# Tuning a minibinder against a heptose bisphosphate phosphatase

The starting design is a 90-residue helical minibinder that lays its first helix across D,D-heptose 1,7-bisphosphate phosphatase from a Gemmatimonadota bacterium. All structures and binding effects here are computed, not measured.

Target: MPRTSVAQGGRRAVFADRDGTIIEDRHYIADPADVALIPGSPEALIRLHGLGFALVVVTNQSGIGRGLYTLADYRRVAAETDRQLKRAGVVVDATYFCTDAPGGNPETTCRKPSPVLYRQAARDLGLTPAGSYFVGDKLSDVLPAATLGGTGILLRTGHGAAEEERMAGAGRPGADWLVADDLAAAAELIERLES

Starting binder: KKKLTRAELLYYIVLLIDILRENEEAIEKLLKKNPDNPEEIQKIFKKGKKVANKDAKKILDYYDDSDDDDDDDFYEAFIKILYEDDFFKQ

Predicted starting complex, target first:
């Protein structure tokens, strides 16, 4: 009989960015009136939940560290995002954020692509990052998959098309991540990979 | 001369892209708050550029211990170092 080798307590997750992935990117959004779900995002999250994944948001919020908005502003935007998702029937298991500005020490920052917040979520919720999905509109959202043994999916919403083009311009053939047009397409892709 | 693994090079490219994007967006937001004041717009632009070069310099200093003289546009130096590696040549 083969030994069960699944990590103890290891529910897998979809780790998703917020801005440009779940909600429209408003560049340092600070006003809850500007919160708008990207079409298809709630249905995608419901589909992923139905496949058994924990839904975890991991977001870089450098506007706080840079003085562009306050922690209270962030919390109002986050609460409005959560309100719209709940009205659409979405259960988000947790949200993690980092206030660090870019350009800090990569060994100590919580800012994505650092694995720090993903490891914290795994400890807090009993998740297994290995075999999990890392989804967002920036390369920093998907690169942690390589460190943590998961699968990255870059979305072309938000910044993703521009970042995809920058990597093509840097002469990097062959993807270290998958690509999807939006979160809805990523959810369909994940469902196919899991079948 | 530095020898980076493919994973290390990708990591630093992603950090540089992240710095450039964030600084462009910060400049944009600051300009929206002062759209009709040319002197204030110029101050915001100078401040944003200074922040971008400072952030890029931090990554270059972490990666390269050459800190003899730095300019306002260190991201080009970082890109040049990356292109010395055959991994990025096609």
């Amino acid at each position: 009989m083969p030994r069960t080798s699944v990590a103890q307590g290891g529910r897998r997750a979809v780790f998703a960015d917020r801005d440009g992935t779940i909600i429209e990117d408003r560049h340092y959004i600070a006003d809850p009136a500007d919160v708008a779900l990207i079409p298809g995002s709630p249905e995608a999250l419901i589909r992923l939940h139905g496949l058994g994944f924990a839904l975890v948001v991991v977001t870089n919020q450098s506007g706080i560290g840079r003085g562009l908005y306050t922690l209270a502003d962030y919390r109002r935007v986050a609460a409005e995002t959560d309100r719209q998702l709940k009205r659409a029937g979405v259960v988000v298991d947790a949200t993690y954020f980092c206030t660090d500005a870019p350009g800090g020490n990569p060994e100590t920052t919580c800012r994505k692509p650092s694995p720090v917040l993903y490891r914290q979520a795994a400890r807090d919720l009993g998740l297994t990052p290995a075999g999990s999905y890392f989804v967002g509109d920036k390369l920093s959202d998907v690169l942690p998959a390589a460190t943590l043994g998961g699968t990255g999916i870059l979305l072309r919403t938000g910044h993703g098309a521009a970042e995809e083009e920058r990597m093509a311009g840097a002469g990097r053939p062959g993807a270290d991540w998958l690509v999807a047009d939006d979160l809805a397409a990523a959810a369909e892709l994940i469902e196919r990979l899991e079948s | 001369k530095k020898k980076l693994t493919r994973a290390e090079l990708l990591y630093y490219i992603v950090l540089l892209i992240d710095i450039l994007r964030e600084n462009e967006e910060a400049i944009e937001k600051l300009l929206k708050k002062n759209p009709d004041n040319p002197e204030e717009i110029q101050k915001i632009f100078k401040k944003g550029k200074k922040v971008a070069n400072k952030d890029a310099k931090k990554i270059l200093d972490y990666y390269d211990d050459s800190d003899d003289d730095d300019d306002d546009d260190f991201y080009e130096a970082f890109i040049k170092i990356l292109y010395e590696d055959d991994f990025f040549k096609q």

Early in that helix, binder Leu10, Tyr11, Val14 and Leu15 cover a patch that includes target Pro113, Leu139 and Leu143. Midway, binder Asp18, Arg21 and Glu22 form salt bridges with target Arg111, Glu163 and Arg66. The far end meets the target loop carrying His27 and Tyr28.

Each candidate makes substitutions in the parent sequence, the best design so far, and is compared with it.

## p.Asn23Thr/p.Lys29Phe

Binder Asn23 hydrogen-bonds to target Arg66, while binder Lys29 rests on target Tyr28 and hydrogen-bonds to its backbone. Does p.Asn23Thr/p.Lys29Phe leave affinity intact?

Prediction: No, affinity actually increases, by a large margin.

Thr23 only grazes Arg66, but Phe29 lies against target Tyr28, Ala30 and Leu68. An aromatic ring on this largely nonpolar surface plausibly outweighs the lost hydrogen bonds, though neither substitution is tested alone. Both enter the parent sequence.

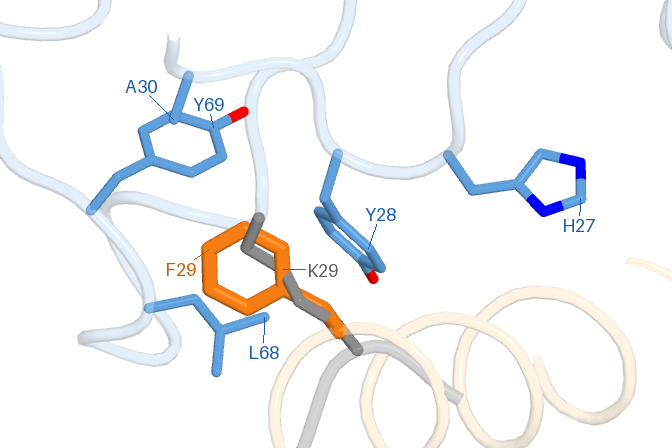
The p.Lys29Phe site near target Tyr28, Ala30 and Leu68, with the old side chain gray, the new one orange and target residues blue. Here and below, any dashes link polar atoms that lie close in one sampled model; the text follows the consensus of the predictions, so the two can differ.

## p.Asp73Pro

Binder Asp73, in the third helix, brushes target Gly169 and Ala170. Is binding lost with p.Asp73Pro?

Prediction: No, it's gained.

Pro73 settles against Ala170. Its rigid ring may also steady the start of the helix, which follows a long run of aspartates. The proline is carried forward.

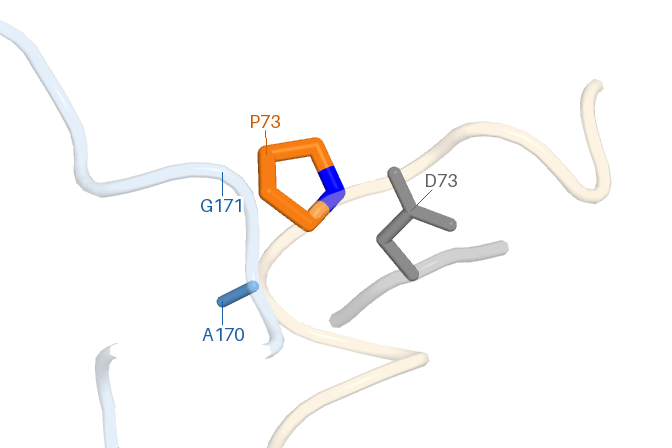
p.Asp73Pro beside target Ala170 and Gly171, with the old binder laid onto the new pose.

## p.Glu25Asp

Binder Glu25 hydrogen-bonds to target His27 and His159 and leans on Tyr28, but sits near the like charge of the target's Asp25. How's binding affected by p.Glu25Asp?

Prediction: It isn't, really.

The shorter acid keeps the His159 bond and still touches His27 and Tyr28. Escaping the like charge may offset losing the His27 bond. The parent sequence stays.

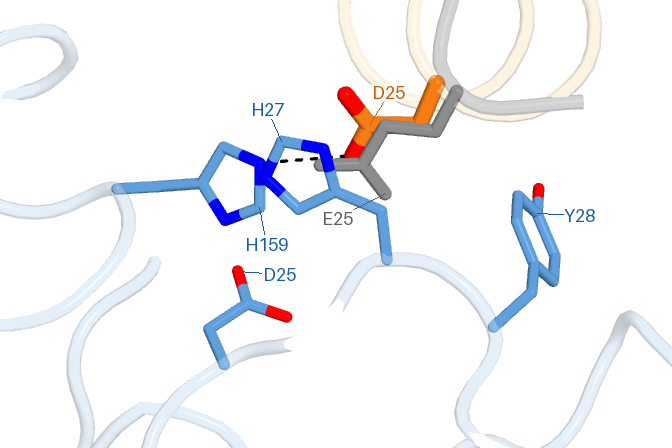
p.Glu25Asp among target Asp25, His27, Tyr28 and His159.

## p.Arg21Gln

Binder Arg21 lies along target Lys138 and His159 and pairs with Glu163, close to the positive Arg111. Does p.Arg21Gln reduce how well the binder holds on?

Prediction: No, the hold is essentially unaffected.

Gln21 hydrogen-bonds to Glu163 and stays against His159, while binder Glu22 gains a salt bridge to Lys138. A neutral donor apparently serves as well as a charge amid these mixed charges. Arg21 is retained.

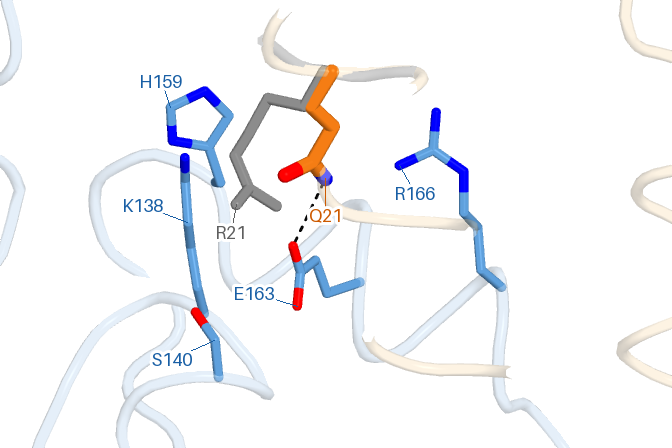
p.Arg21Gln with target Lys138, His159 and Glu163.

## p.Glu22Arg/p.Ile44Leu/p.Phe74Ala

Binder Glu22 bridges target Arg66 and Arg111 and hydrogen-bonds to Tyr28 and Ser62. Binder Ile44 skims target Arg66, and binder Phe74 skims target Ala170 and Asp176. Where does p.Glu22Arg/p.Ile44Leu/p.Phe74Ala stand relative to the parent sequence?

Prediction: Far behind.

No reliable bound arrangement emerges. A positive charge between the target's arginines is the obvious suspect, although removing the Phe74 ring could also unsettle the binder, and the effects cannot be separated. The candidate is dropped.

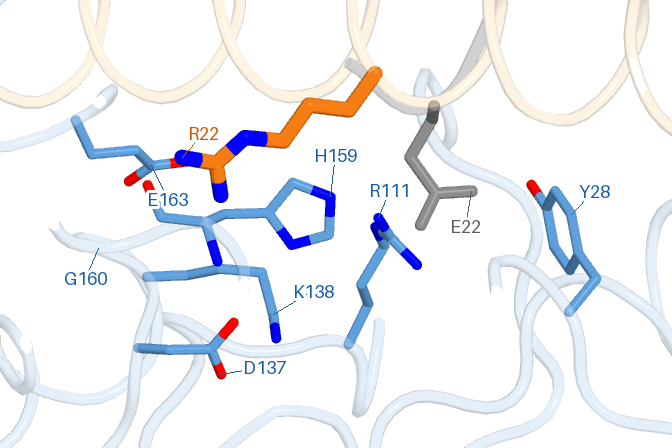
p.Glu22Arg laid onto the earlier pose, near target Tyr28, Arg111 and Lys138.

## p.Pro73Ile

Binder Pro73 sits against target Ala170. Is p.Pro73Ile favourable or unfavourable for binding?

Prediction: Strongly unfavourable.

Ile73 touches Ala170 too, so nonpolar contact alone cannot explain proline's advantage. Farther along the helix, binder Ala77 loses target Met167, and binder Lys80 loses its bond to the backbone of target Glu165. This suggests that proline helps position the helix, and it stays.

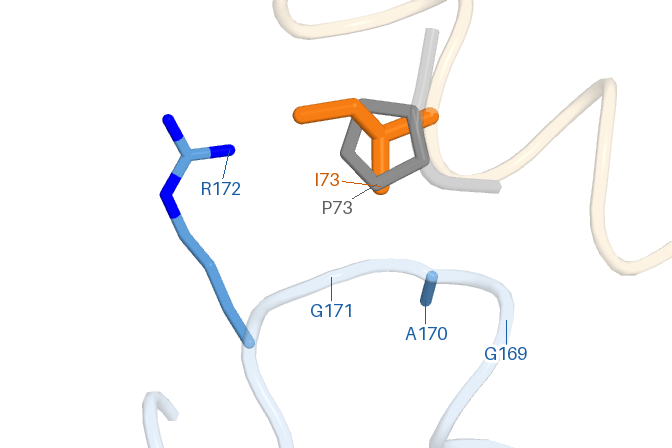
p.Pro73Ile beside target Gly169, Ala170 and Gly171.

## p.Glu22Asp/p.Lys47His/p.Lys80Arg

Binder Glu22 engages target Tyr28, Ser62, Arg66 and Arg111. Binder Lys47 has no lasting target contact, and binder Lys80 bonds to the backbone of target Glu165. Does p.Glu22Asp/p.Lys47His/p.Lys80Arg leave affinity intact?

Prediction: No, it actually rises.

Asp22 preserves the glutamate's salt bridges and hydrogen bonds. His47 lightly touches target Arg66 and Pro102, Arg80 bonds to the backbone of target Arg166, and binder Phe29 now reaches target Tyr69. A shorter acid may hold the same network with less flexibility to lose, but credit belongs to the set, which becomes part of the parent sequence.

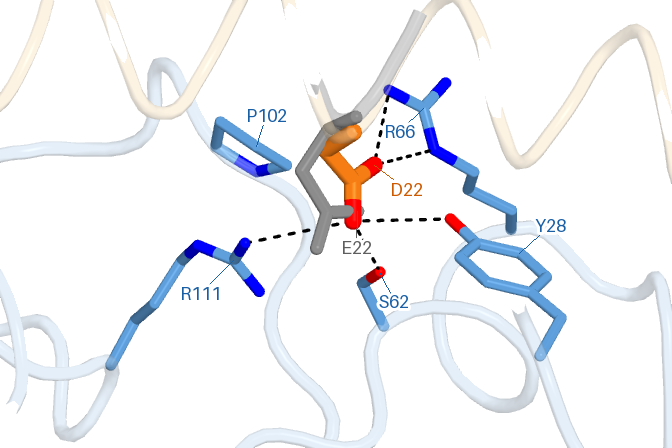
p.Glu22Asp with target Tyr28, Ser62, Arg66, Pro102 and Arg111.

## p.Glu84Asp

Binder Glu84, in the third helix, makes no persistent contact with the target. Is binding lost with p.Glu84Asp?

Prediction: No, it's preserved.

Asp84 also stays clear of the target and has the same charge, so the interface probably notices little. The parent sequence keeps Glu84.

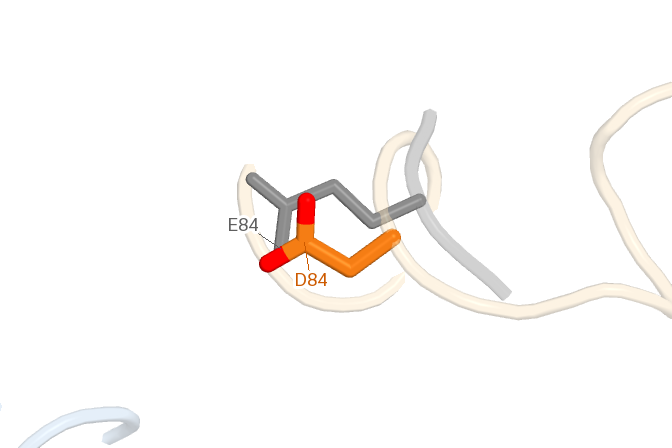
p.Glu84Asp, with no target residue close enough to draw.

## p.Ile44Val

Binder Ile44, in the second helix, just reaches target Arg66 and Leu68. How's binding affected by p.Ile44Val?

Prediction: Hardly at all.

Val44 brushes only Arg66, while binder Leu30 regains contact with Leu68. Trimming a peripheral side chain seems to cost little, but with nothing gained, Ile44 remains.

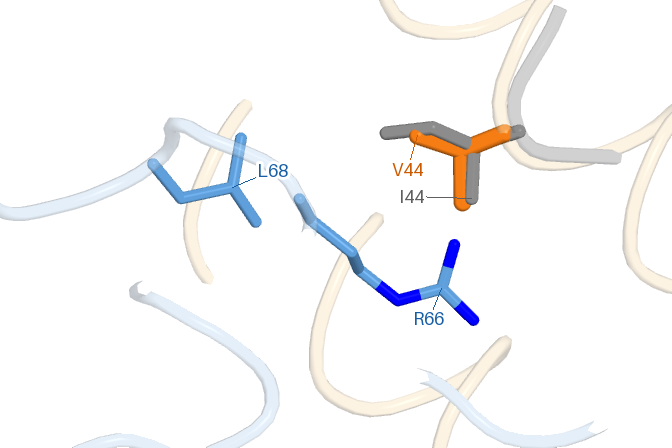
p.Ile44Val near target Arg66 and Leu68.

## p.Lys32Arg/p.Glu84Asp

Neither binder Lys32 nor binder Glu84 touches the target consistently. Does p.Lys32Arg/p.Glu84Asp loosen the binder's hold?

Prediction: No, the hold is about the same.

Arg32 hydrogen-bonds to the backbone of target Arg26, His27 and Tyr28, while Asp84 remains out of contact. Such bonds at an exposed edge may simply replace bonds to water. Neither substitution is kept.

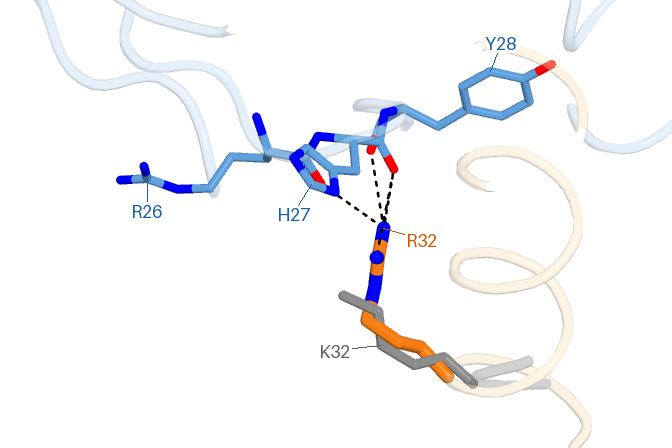
p.Lys32Arg beside target Arg26, His27 and Tyr28.

## p.Arg21His/p.Arg80Val

Binder Arg21 pairs with target Glu163 and lies against Lys138 and His159. Binder Arg80 bonds to the backbone of target Arg166. Where does p.Arg21His/p.Arg80Val stand against the parent sequence?

Prediction: A long way behind.

The complex has no dependable pose. Glutamine is tolerated at 21, so lost charge there is an unlikely explanation by itself. Histidine's ring may fit poorly, or the fault may lie with valine, whose side chain cannot hydrogen-bond. Both arginines stay.

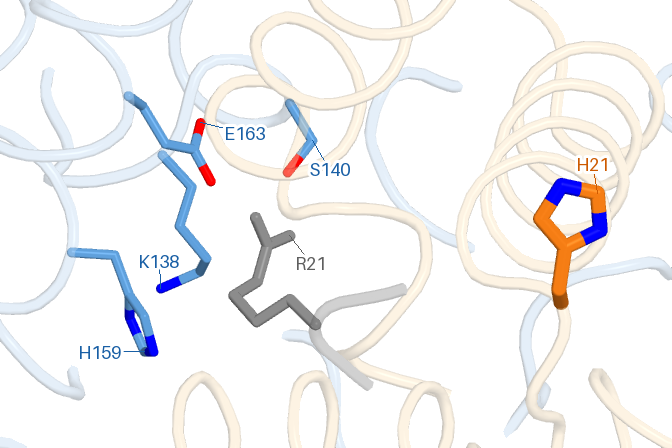
p.Arg21His laid onto the earlier pose, near target Lys138, His159 and Glu163.

## p.Glu25Asp in the updated parent sequence

Binder Glu25 still bonds to target His159 and rests on His27 and Tyr28 near target Asp25, but now lacks its His27 hydrogen bond. Is p.Glu25Asp favourable or unfavourable here?

Prediction: Neither; it looks neutral.

The binder's new aspartate bonds to both histidines and avoids the like charge. These tidier contacts bring no predicted benefit, which suggests either acid suits the site. Glu25 stays.

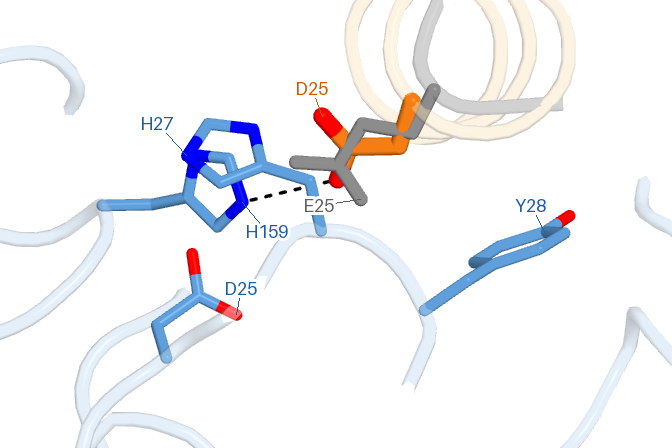
p.Glu25Asp in the updated parent sequence, with target Asp25, His27, Tyr28 and His159.

## p.Ile19Thr/p.Glu25Asp/p.Glu84Asp

Binder Ile19 rests on target Pro102, binder Glu25 meets target His27, Tyr28 and His159, and binder Glu84 is out of contact. Does p.Ile19Thr/p.Glu25Asp/p.Glu84Asp leave affinity intact?

Prediction: Yes, affinity is intact.

Thr19 keeps the Pro102 contact, perhaps because it branches as isoleucine does. Binder Asp25 again bonds to both histidines, and Asp84 finds no partner. The parent sequence is unchanged.

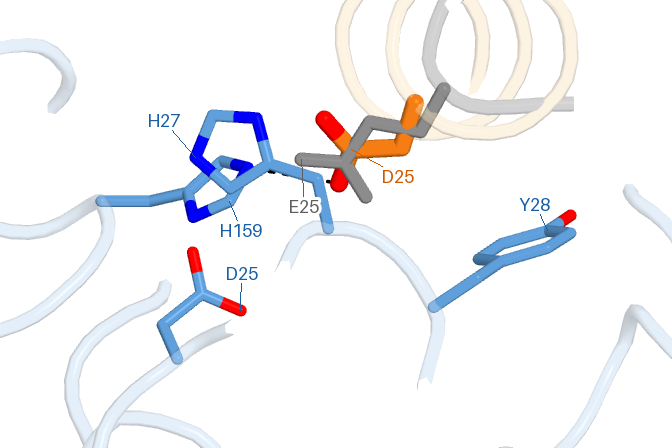
The p.Glu25Asp site of this candidate, near target His27, Tyr28 and His159.

## p.Glu28Asp/p.Lys33Met/p.His47Met

Binder Glu28 hydrogen-bonds to target His27, binder Lys33 has no regular partner, and binder His47 grazes target Arg66 and Pro102. Is binding lost with p.Glu28Asp/p.Lys33Met/p.His47Met?

Prediction: Yes, binding declines sharply.

No convincing pose is found. Asp28 may fall short of His27, or the methionines may disturb the binder's helices, but the modest original contacts don't explain so large a drop. The candidate is discarded.

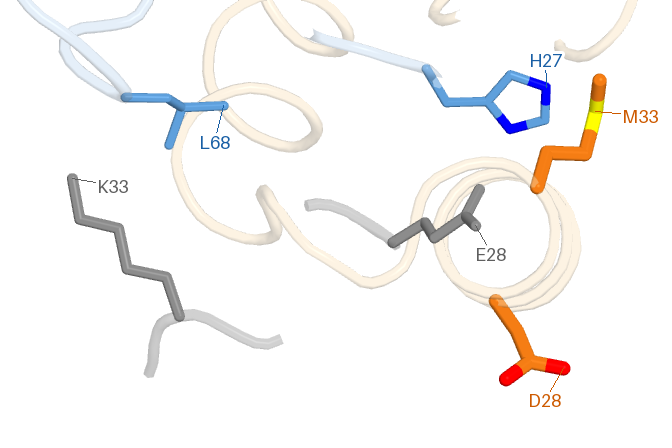
p.Glu28Asp and p.Lys33Met laid onto the earlier pose, near target His27 and Leu68.

## p.Glu25Asp/p.Phe45Arg

Binder Glu25 sits against target His27, Tyr28 and His159, while binder Phe45 has no stable target contact. How's binding affected by p.Glu25Asp/p.Phe45Arg?

Prediction: It isn't, to speak of.

Binder Asp25 bonds to the histidines as before. Arg45 stays off the target, which probably explains why such a drastic chemical change matters so little. Neither is adopted.

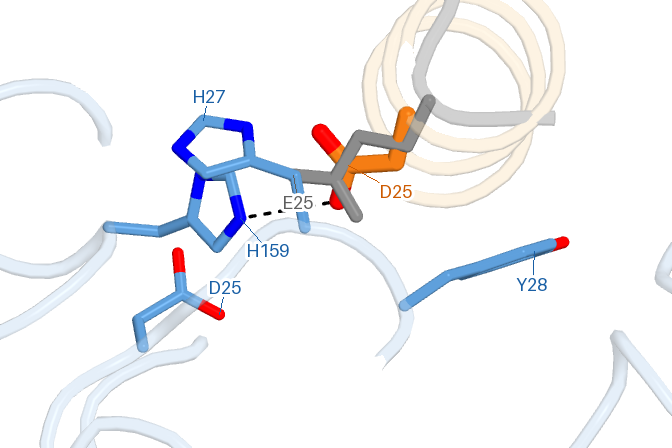
The p.Glu25Asp site with target Asp25, His27, Tyr28 and His159.

## The final design

The best design carries p.Glu22Asp/p.Asn23Thr/p.Lys29Phe/p.Lys47His/p.Asp73Pro/p.Lys80Arg. It is predicted to bind far better than the start, with a confidently modelled interface.

Final binder: KKKLTRAELLYYIVLLIDILRDTEEAIEFLLKKNPDNPEEIQKIFKHGKKVANKDAKKILDYYDDSDDDDDDPFYEAFIRILYEDDFFKQ

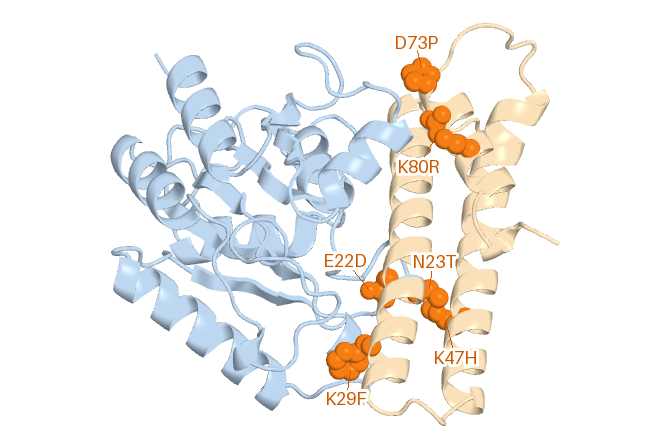
The final complex, with the target pale blue, the binder pale orange and side chains that differ from the start as orange spheres.

## What this target wants

The predictions favor a first helix with nonpolar contacts at both ends and a polar middle. Binder Leu10, Tyr11, Val14 and Leu15, which are never varied, cover the patch around target Pro113, Leu139 and Leu143. At the other end, an aromatic residue at binder position 29 appears to suit target Tyr28, Ala30, Leu68 and Tyr69.

In between, the models favor acids at binder positions 18 and 22, facing target Arg111 and, from 22, Arg66. Binder position 21 takes arginine or glutamine toward target Glu163, and position 25 takes either acid toward target His159. In the third helix, proline at 73 has the clearest single-substitution support, while binder Phe74 and Ala77 meet target Met167 and binder Arg80 reaches the backbone of target Arg166.

The predictions argue against isoleucine at binder position 73. Less certainly, because each comes from a combined change, they warn against a positive charge at 22, histidine at 21 with valine at 80, and shortening Glu28 alongside methionines at 33 and 47. The changes tried at binder positions 19, 32, 45 and 84, and valine at 44, offer no predicted gain.